The target is the fimbrial outer membrane usher protein from Escherichia, possibly just one domain of it.

Target sequence: MLKKNISSVVPTQGALVRANFDTRIGVRALITVTQGGKPVPFGSLVRENSTGITSMVGDDGQVYLSGAPLSGELLVQWGDGANSRCIAHYVLPKQSLQQAVTVISAVCTHPGS

Starting nanobody, numbered sequentially along the chain: QVQLQESGGGLVQAGGSLRLSCAASGNISSLSIMGWYRQAPGKEREFVAGITNNGFTLYADSVKGRFTISRDNAKNTVYLQMNSLKPEDTAVYYCAVWGPTAADPGYFDKYWGQGTQVTVSS

Co-folded model of the target and the binder:
Amino acid sequence: MLKKNISSVVPTQGALVRANFDTRIGVRALITVTQGGKPVPFGSLVRENSTGITSMVGDDGQVYLSGAPLSGELLVQWGDGANSRCIAHYVLPKQSLQQAVTVISAVCTHPGS
Amino acid sequence: QVQLQESGGGLVQAGGSLRLSCAASGNISSLSIMGWYRQAPGKEREFVAGITNNGFTLYADSVKGRFTISRDNAKNTVYLQMNSLKPEDTAVYYCAVWGPTAADPGYFDKYWGQGTQVTVSS
Repeated sequence: MLKKNISSVVPTQGALVRANFDTRIGVRALITVTQGGKPVPFGSLVRENSTGITSMVGDDGQVYLSGAPLSGELLVQWGDGANSRCIAHYVLPKQSLQQAVTVISAVCTHPGS
Repeated sequence: QVQLQESGGGLVQAGGSLRLSCAASGNISSLSIMGWYRQAPGKEREFVAGITNNGFTLYADSVKGRFTISRDNAKNTVYLQMNSLKPEDTAVYYCAVWGPTAADPGYFDKYWGQGTQVTVSS
């Protein structure tokens, strides 16, 4: 951290300070997750891989995420075996940071397929 | 190894309330999801409610509006407040918890409690 930027240019160095204050606070997303054209099972466990944020699958494959990054990887698990898991990649538009909730879809595939 | 201790079950009249508790102990570096399932005689175990470590909740349709799940992360304890109980809610209620291992962050280890009986008389 450049100390002179803080002391002499709090308003102008505010661009760098604002970039620090603009650390990603995350987004709210409702992601419909499907595997082979079918919704993933209700009650499935969900983890966003980079943050560890967890959720669960609701009706019709819907996963609500709060505080997630703009892009990431969802592990979806509904059982103990390898056939009861899948991974979905998602990407949210940058304007999601300014919206209450962003709605998208993601395809979930078997990890080894 | 995670150990689960359930409490709060019992006999109650229809329309009454019960509060279930489940305390987790042992090697619990992170419990990502805690929840409740139930099993009535002759039926398969079914999901009741779940809560994540970041506060997201999910309820089965049959209990929405009547049951409330909550957790105390400092105590590693999950609660199920059951109001407006019906005879159809009679079941053994099981606590379930899931946590990732450090070696495989995509993997969830699952642990079950022993169950607590809830009986709702008409």

All the structures and binding outcomes here are computed predictions, not measurements.

## Step 1: Positions 50, 52 and 106

We begin with G50E+T52V+G106R. In the binder's CDR2, Gly50 grazes the target's Met56, and Thr52 rests on its Thr54 and Ser55. Gly106, in CDR3, brushes the target's Arg47 and Leu75.

Predicted affinity is far lower, so we keep the starting design as the running best. The variant has no reliable pose to inspect. Large charged side chains may not fit where the glycines were, but we cannot separate the three swaps.

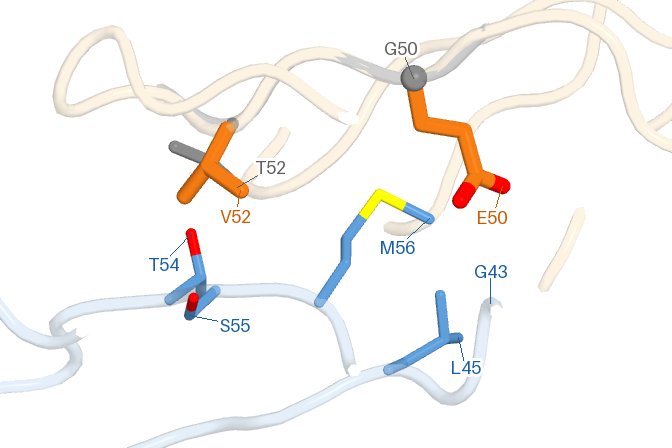
T52V and G50E are overlaid on the earlier pose near the target's Thr54, Ser55 and Met56, with old side chains gray, new ones orange and target residues blue. Throughout, dashed lines are the polar contacts of just the one model drawn; the text goes by what most predictions agree on, which may be fewer bonds.

## Step 2: Positions 58, 107 and 108

Next comes L58G+Y107F+F108D. Leu58, in CDR2, lies against the target's Phe42 and Met56. In CDR3, Tyr107 leans on the target's Arg85, while Phe108 contacts its Leu45 and Arg47 and makes a backbone hydrogen bond to Gln77.

This is expected to hurt badly, and we drop it. Again the complex cannot be modelled with confidence. Removing two hydrophobic side chains from the interface is a plausible cause.

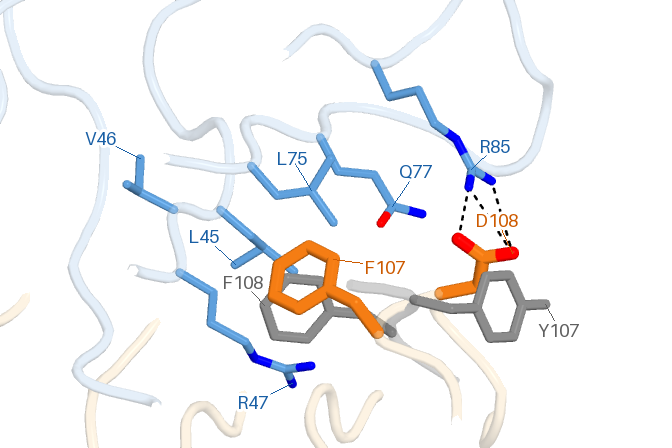
Y107F and F108D appear with the target's Leu45, Arg47, Gln77 and Arg85.

## Step 3: Positions 56, 98 and 107

Now take F56L+W98Y+Y107W. The binder's Phe56, in CDR2, covers the target's Ser55, Met56 and Tyr64. In CDR3, Trp98 meets the target's Leu45, and Tyr107 its Arg85.

Predicted affinity is far higher, and all three swaps enter the running best. Trp107 spreads across the target's Leu75, Val76, Gln77, Arg85, Ile87 and Pro111. Tyr98 keeps the Leu45 contact, while Leu56 retains only Ser55. The broad indole ring, well suited to covering nonpolar surface, is the likeliest contributor, though it is not tested alone.

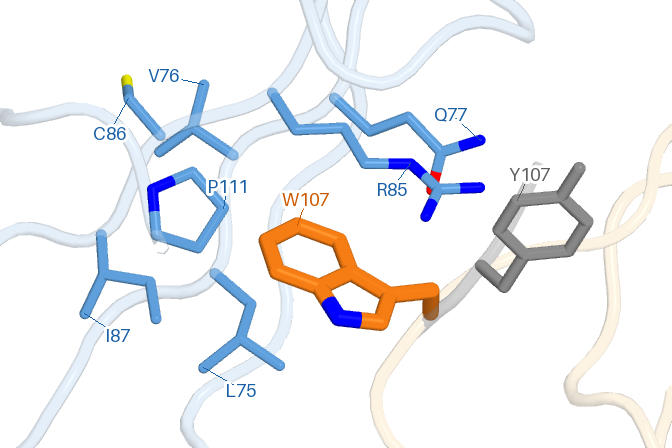
Y107W is shown among the target's Leu75, Gln77, Arg85, Ile87 and Pro111.

## Step 4: Positions 50, 56 and 105

Here the swaps are G50R+L56P+P105I. The binder's Gly50 sits lightly by the target's Met56, Leu56 rests on Ser55, and Pro105 in CDR3 just reaches Arg47.

The set is expected to hurt a great deal and is discarded. Arg50 hydrogen-bonds to the backbone of the target's Gly43 and contacts Leu45 and Met56, but Pro56 hardly meets the target and Ile105 has no lasting contact. Burying a charge, or moving prolines within the loops, may cost more than the new bond returns.

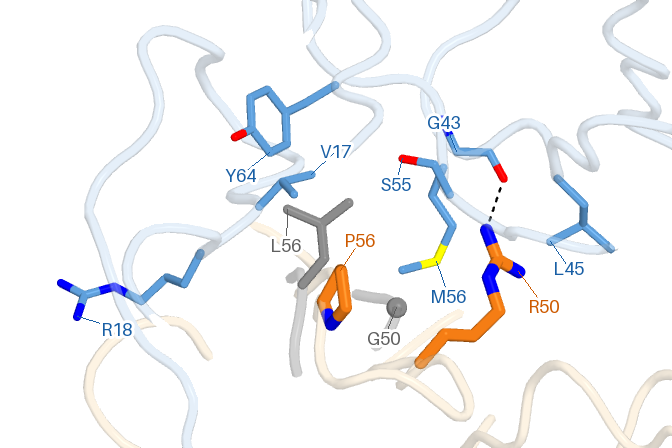
G50R and L56P are drawn with the target's Gly43, Leu45, Ser55 and Met56.

## Step 5: Positions 32, 56 and 108

Consider S32T+L56I+F108Y. Ser32, in CDR1, skims the target's Arg47 and Thr54, and Leu56 contacts its Ser55. Phe108 now nestles among the target's Leu45, Val46, Arg47, Thr54 and Gln77.

Predicted affinity is lower, so the running best stands. Tyr108 keeps Leu45, Arg47 and the backbone bond but loses its other packing, while Thr32 and Ile56 make only glancing contact. The added hydroxyl may sit poorly here, although either companion swap could be responsible.

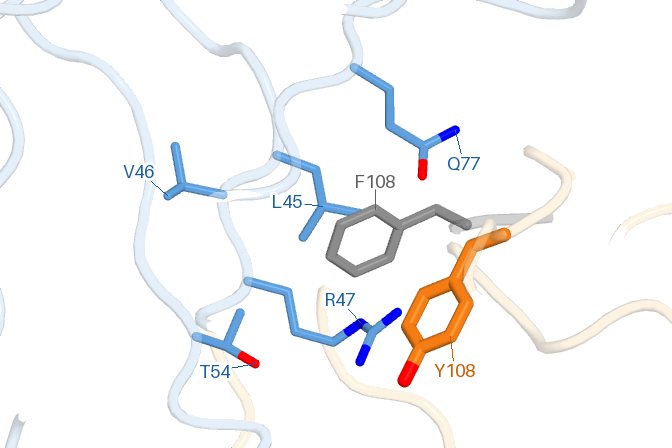
F108Y is shown beside the target's Leu45, Val46, Arg47, Thr54 and Gln77.

## Step 6: Positions 55, 107 and 108

We turn to G55N+W107Y+F108E. The binder's Gly55, in CDR2, has no regular partner. Trp107 covers the target patch around Ile87, and Phe108 the one around Leu45.

Predicted affinity is much lower, and nothing carries forward. Glu108 forms a salt bridge with the target's Arg47 but packs less widely, and Tyr107 gives up Val76, Ile87 and Pro111. Asn55 stays out of contact, and the binder's Asp109 comes near the like-charged target Asp80. The salt bridge apparently cannot offset these changes.

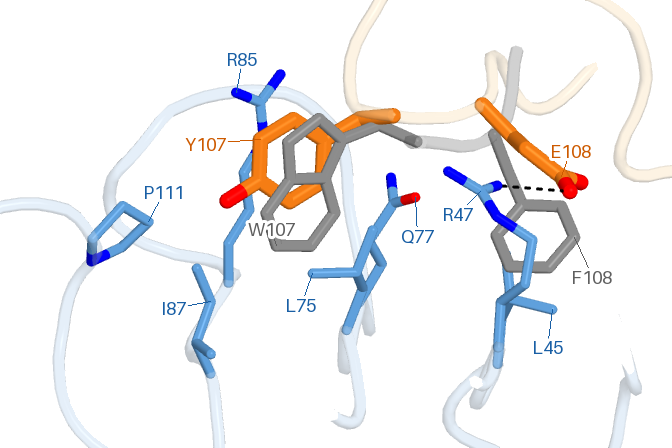
W107Y and F108E appear with the target's Leu45, Arg47, Arg85, Ile87 and Pro111.

## Step 7: Positions 59, 98 and 100

This step makes Y59P+Y98V+P100L. Tyr59, in CDR2, grazes the target's Phe42. In CDR3, Tyr98 lies on the target's Leu45 and Pro100 on its Arg47.

Predicted affinity is about the same, and we leave the running best alone. Val98 still reaches Leu45, while Pro59 and Leu100 only brush their partners. Position 98 may therefore not need a ring.

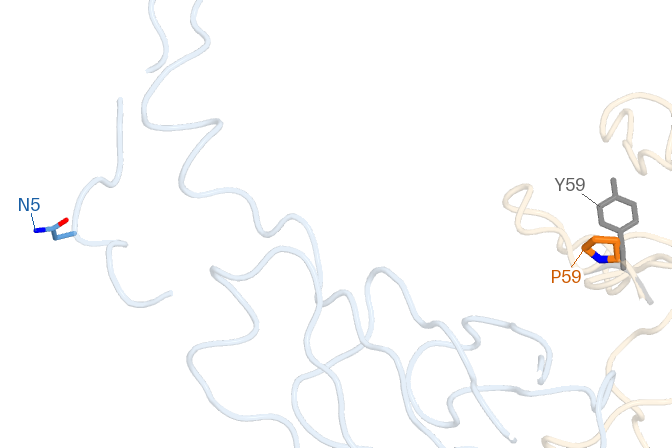
Y59P is shown with the target's Asn5.

## Step 8: Positions 56, 106 and 108

Next is L56R+G106S+F108Y. The binder's Leu56 contacts the target's Ser55, Gly106 skims Arg47 and Leu75, and Phe108 fills the patch around Leu45.

Together they are expected to hurt severely, so we set them aside. Arg56 lies against the target's Tyr64, and Ser106 makes a backbone hydrogen bond to Arg47. Tyr108 again loses Val46 and Thr54, which hints that phenylalanine fits better, though position 56 changes on both occasions too.

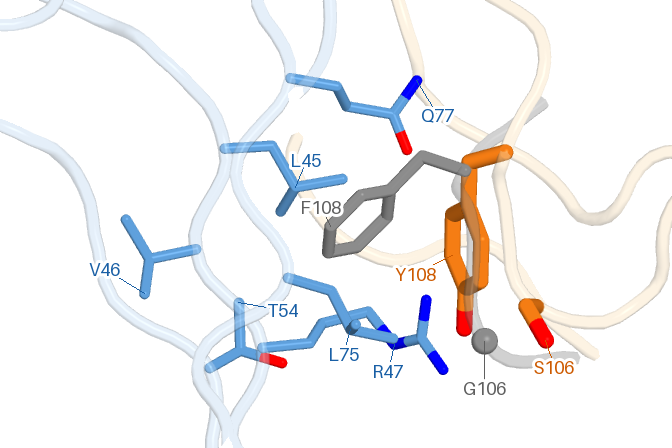
F108Y and G106S are drawn with the target's Leu45, Arg47, Leu75 and Gln77.

## Step 9: Position 100

P100I replaces the CDR3 proline that rests against the target's Arg47.

Predicted affinity is essentially unchanged, and the proline stays. Ile100 makes the same contact, suggesting that either nonpolar side chain can lie along the arginine.

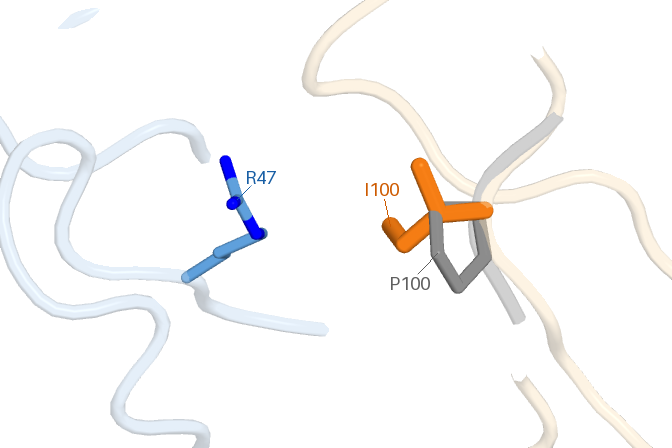
P100I is shown next to the target's Arg47.

## Step 10: Positions 32, 51 and 59

In S32G+I51L+Y59L, each original binder residue touches the target only lightly: Ser32 at Arg47 and Thr54, Ile51 at Met56, and Tyr59 at Phe42.

The combination is expected to hurt and is not kept. The replacements remain marginal, and the binder's Asn53 even gains a hydrogen bond to the target's Thr54. The contacts do not explain this result.

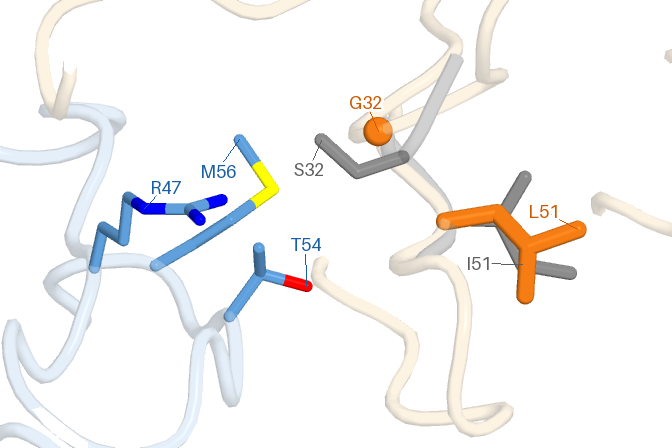
S32G and I51L appear with the target's Arg47, Thr54 and Met56.

## Step 11: Position 98

Y98R changes the CDR3 tyrosine lying on the target's Leu45.

Predicted affinity is lower, so we keep tyrosine. Arg98 still contacts Leu45. Since tryptophan, tyrosine and valine all seem tolerated, the likely problem is a charge beside this hydrophobic residue.

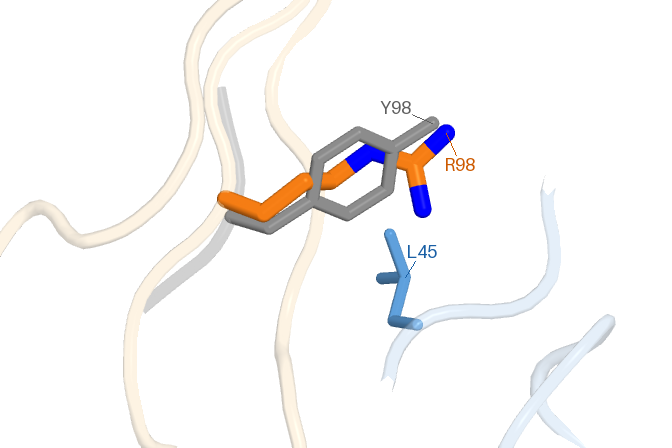
Y98R is shown against the target's Leu45.

## Step 12: Positions 53, 56 and 110

Now we try N53D+L56Y+K110S. In CDR2, Asn53 brushes the target's Thr54 and Leu56 rests on its Ser55. Lys110, in CDR3, just reaches the target's Asp80.

These swaps are expected to help, and all join the running best. Tyr56 packs against the target's Met56 and Tyr64, as the original phenylalanine did. Ser110 hydrogen-bonds to Asp80, while Asp53 stays peripheral. The restored ring and the new bond are both plausible contributors.

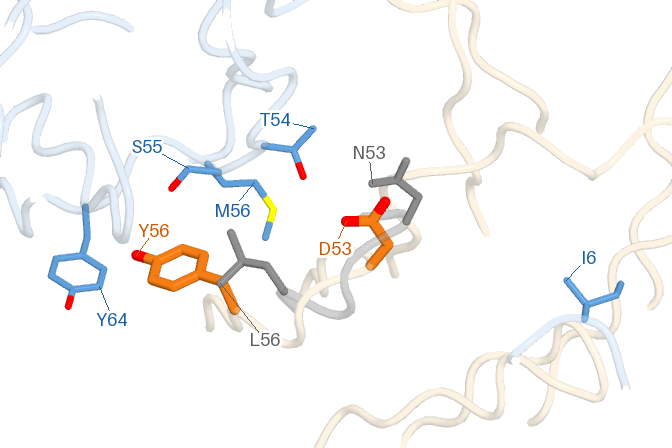
L56Y and N53D are drawn with the target's Thr54, Ser55, Met56 and Tyr64.

## Step 13: Position 33

I33N alters a CDR1 residue that spans the target's Leu45, Thr54 and Met56.

With this swap, predicted affinity is lower, and isoleucine remains. Asn33 keeps Leu45 and hydrogen-bonds to Thr54, but loses Met56. Hydrophobic coverage seems worth more here than a polar bond.

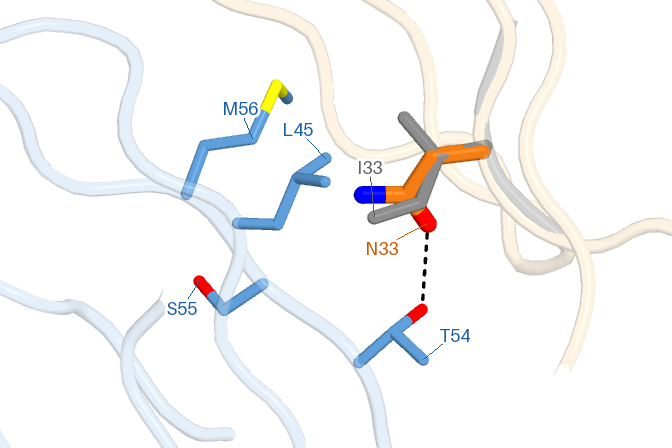
I33N appears beside the target's Leu45, Thr54 and Met56.

## Step 14: Positions 50, 58 and 59

G50P+L58K+Y59G falls entirely within CDR2. Leu58 packs against the target's Phe42, Met56 and Gly58, while Gly50 grazes Met56 and Tyr59 grazes Phe42.

Predicted affinity is far lower, and the running best holds. The binder shifts on the target. Lys58 keeps Phe42 but reaches out to bond with the backbone of the target's Gln13, Pro50 presses on Met56, and Gly59 loses contact. A charge on this nonpolar patch, or an altered backbone, could account for the shift.

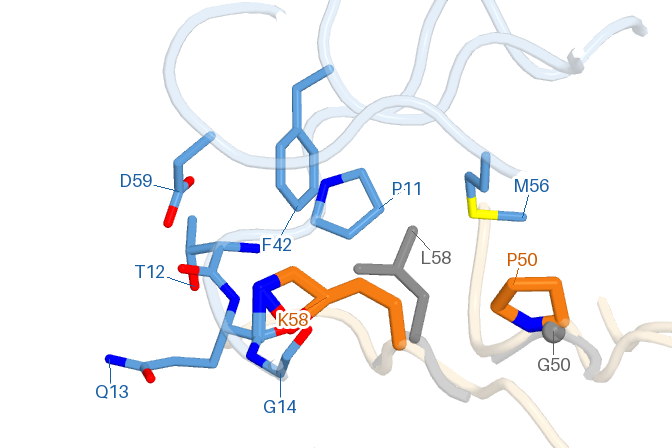
L58K and G50P are shown near the target's Gln13, Phe42 and Met56, with the old binder overlaid on the new pose.

## Step 15: Position 99

G99I changes a CDR3 glycine that has no stable contact with the target.

The swap is expected to help, and we carry it forward. Ile99 makes no stable contact either, but its neighbours adjust. Pro100 packs on the target's Arg47, Asp104 hydrogen-bonds to its Asn49, and Pro105 meets its Leu75, while Trp107 and Phe108 shed some packing. The effect is probably indirect, with a branched residue steadying or reshaping the loop.

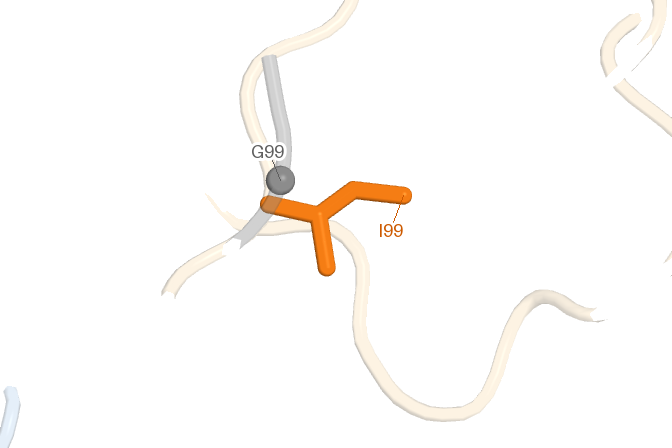
G99I is shown with no target residue close enough to draw.

## Step 16: Position 58

L58I changes the CDR2 leucine touching the target's Phe42, Met56 and Gly58.

Predicted affinity stays about level, so leucine is retained. Ile58 keeps only Met56, while the binder's Lys64 gains a salt bridge to the target's Asp59. The loss and gain may cancel.

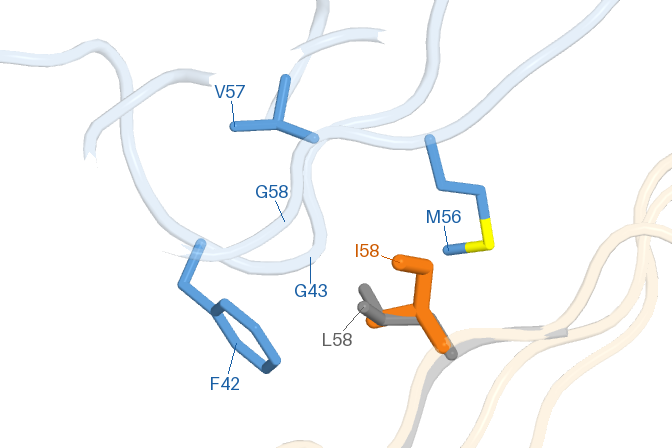
L58I appears with the target's Phe42, Met56 and Gly58.

## The design as a whole

The overall best comes from step 15 and carries N53D+F56Y+W98Y+G99I+Y107W+K110S. Its predicted affinity is far higher than at the start, and its interface is modelled with confidence.

Final sequence: QVQLQESGGGLVQAGGSLRLSCAASGNISSLSIMGWYRQAPGKEREFVAGITDNGYTLYADSVKGRFTISRDNAKNTVYLQMNSLKPEDTAVYYCAVYIPTAADPGWFDSYWGQGTQVTVSS

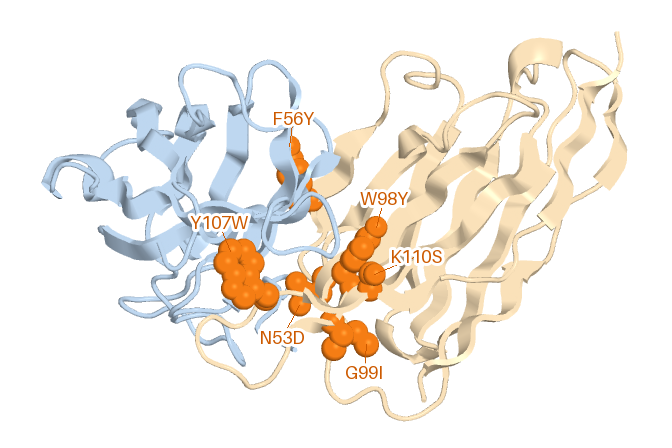
The final complex shows the target in pale blue, the binder in pale orange and side chains that differ from the start as orange spheres.

## What this target wants

The predictions favor hydrophobic coverage of the target's exposed strands. Single swaps support nonpolar isoleucine at binder position 33, over the target's Leu45 and Met56, and an uncharged residue at 98, also on Leu45. They also favor isoleucine over glycine at 99, probably for loop shape, and accept leucine or isoleucine at 58, on the target's Met56.

Combined swaps give less certain support to Trp107 across the target's Leu75, Arg85, Ile87 and Pro111, and to Phe108 against its Leu45 and Arg47. The same goes for Tyr56 on the target's Met56 and Tyr64, and Ser110 bonding to its Asp80.

The predictions argue against charges on the nonpolar patches and against trading packing for a hydrogen bond or salt bridge. They also counsel caution with the binder's Gly50 and Gly106, since every variant replacing either has much lower predicted affinity, though always alongside other swaps.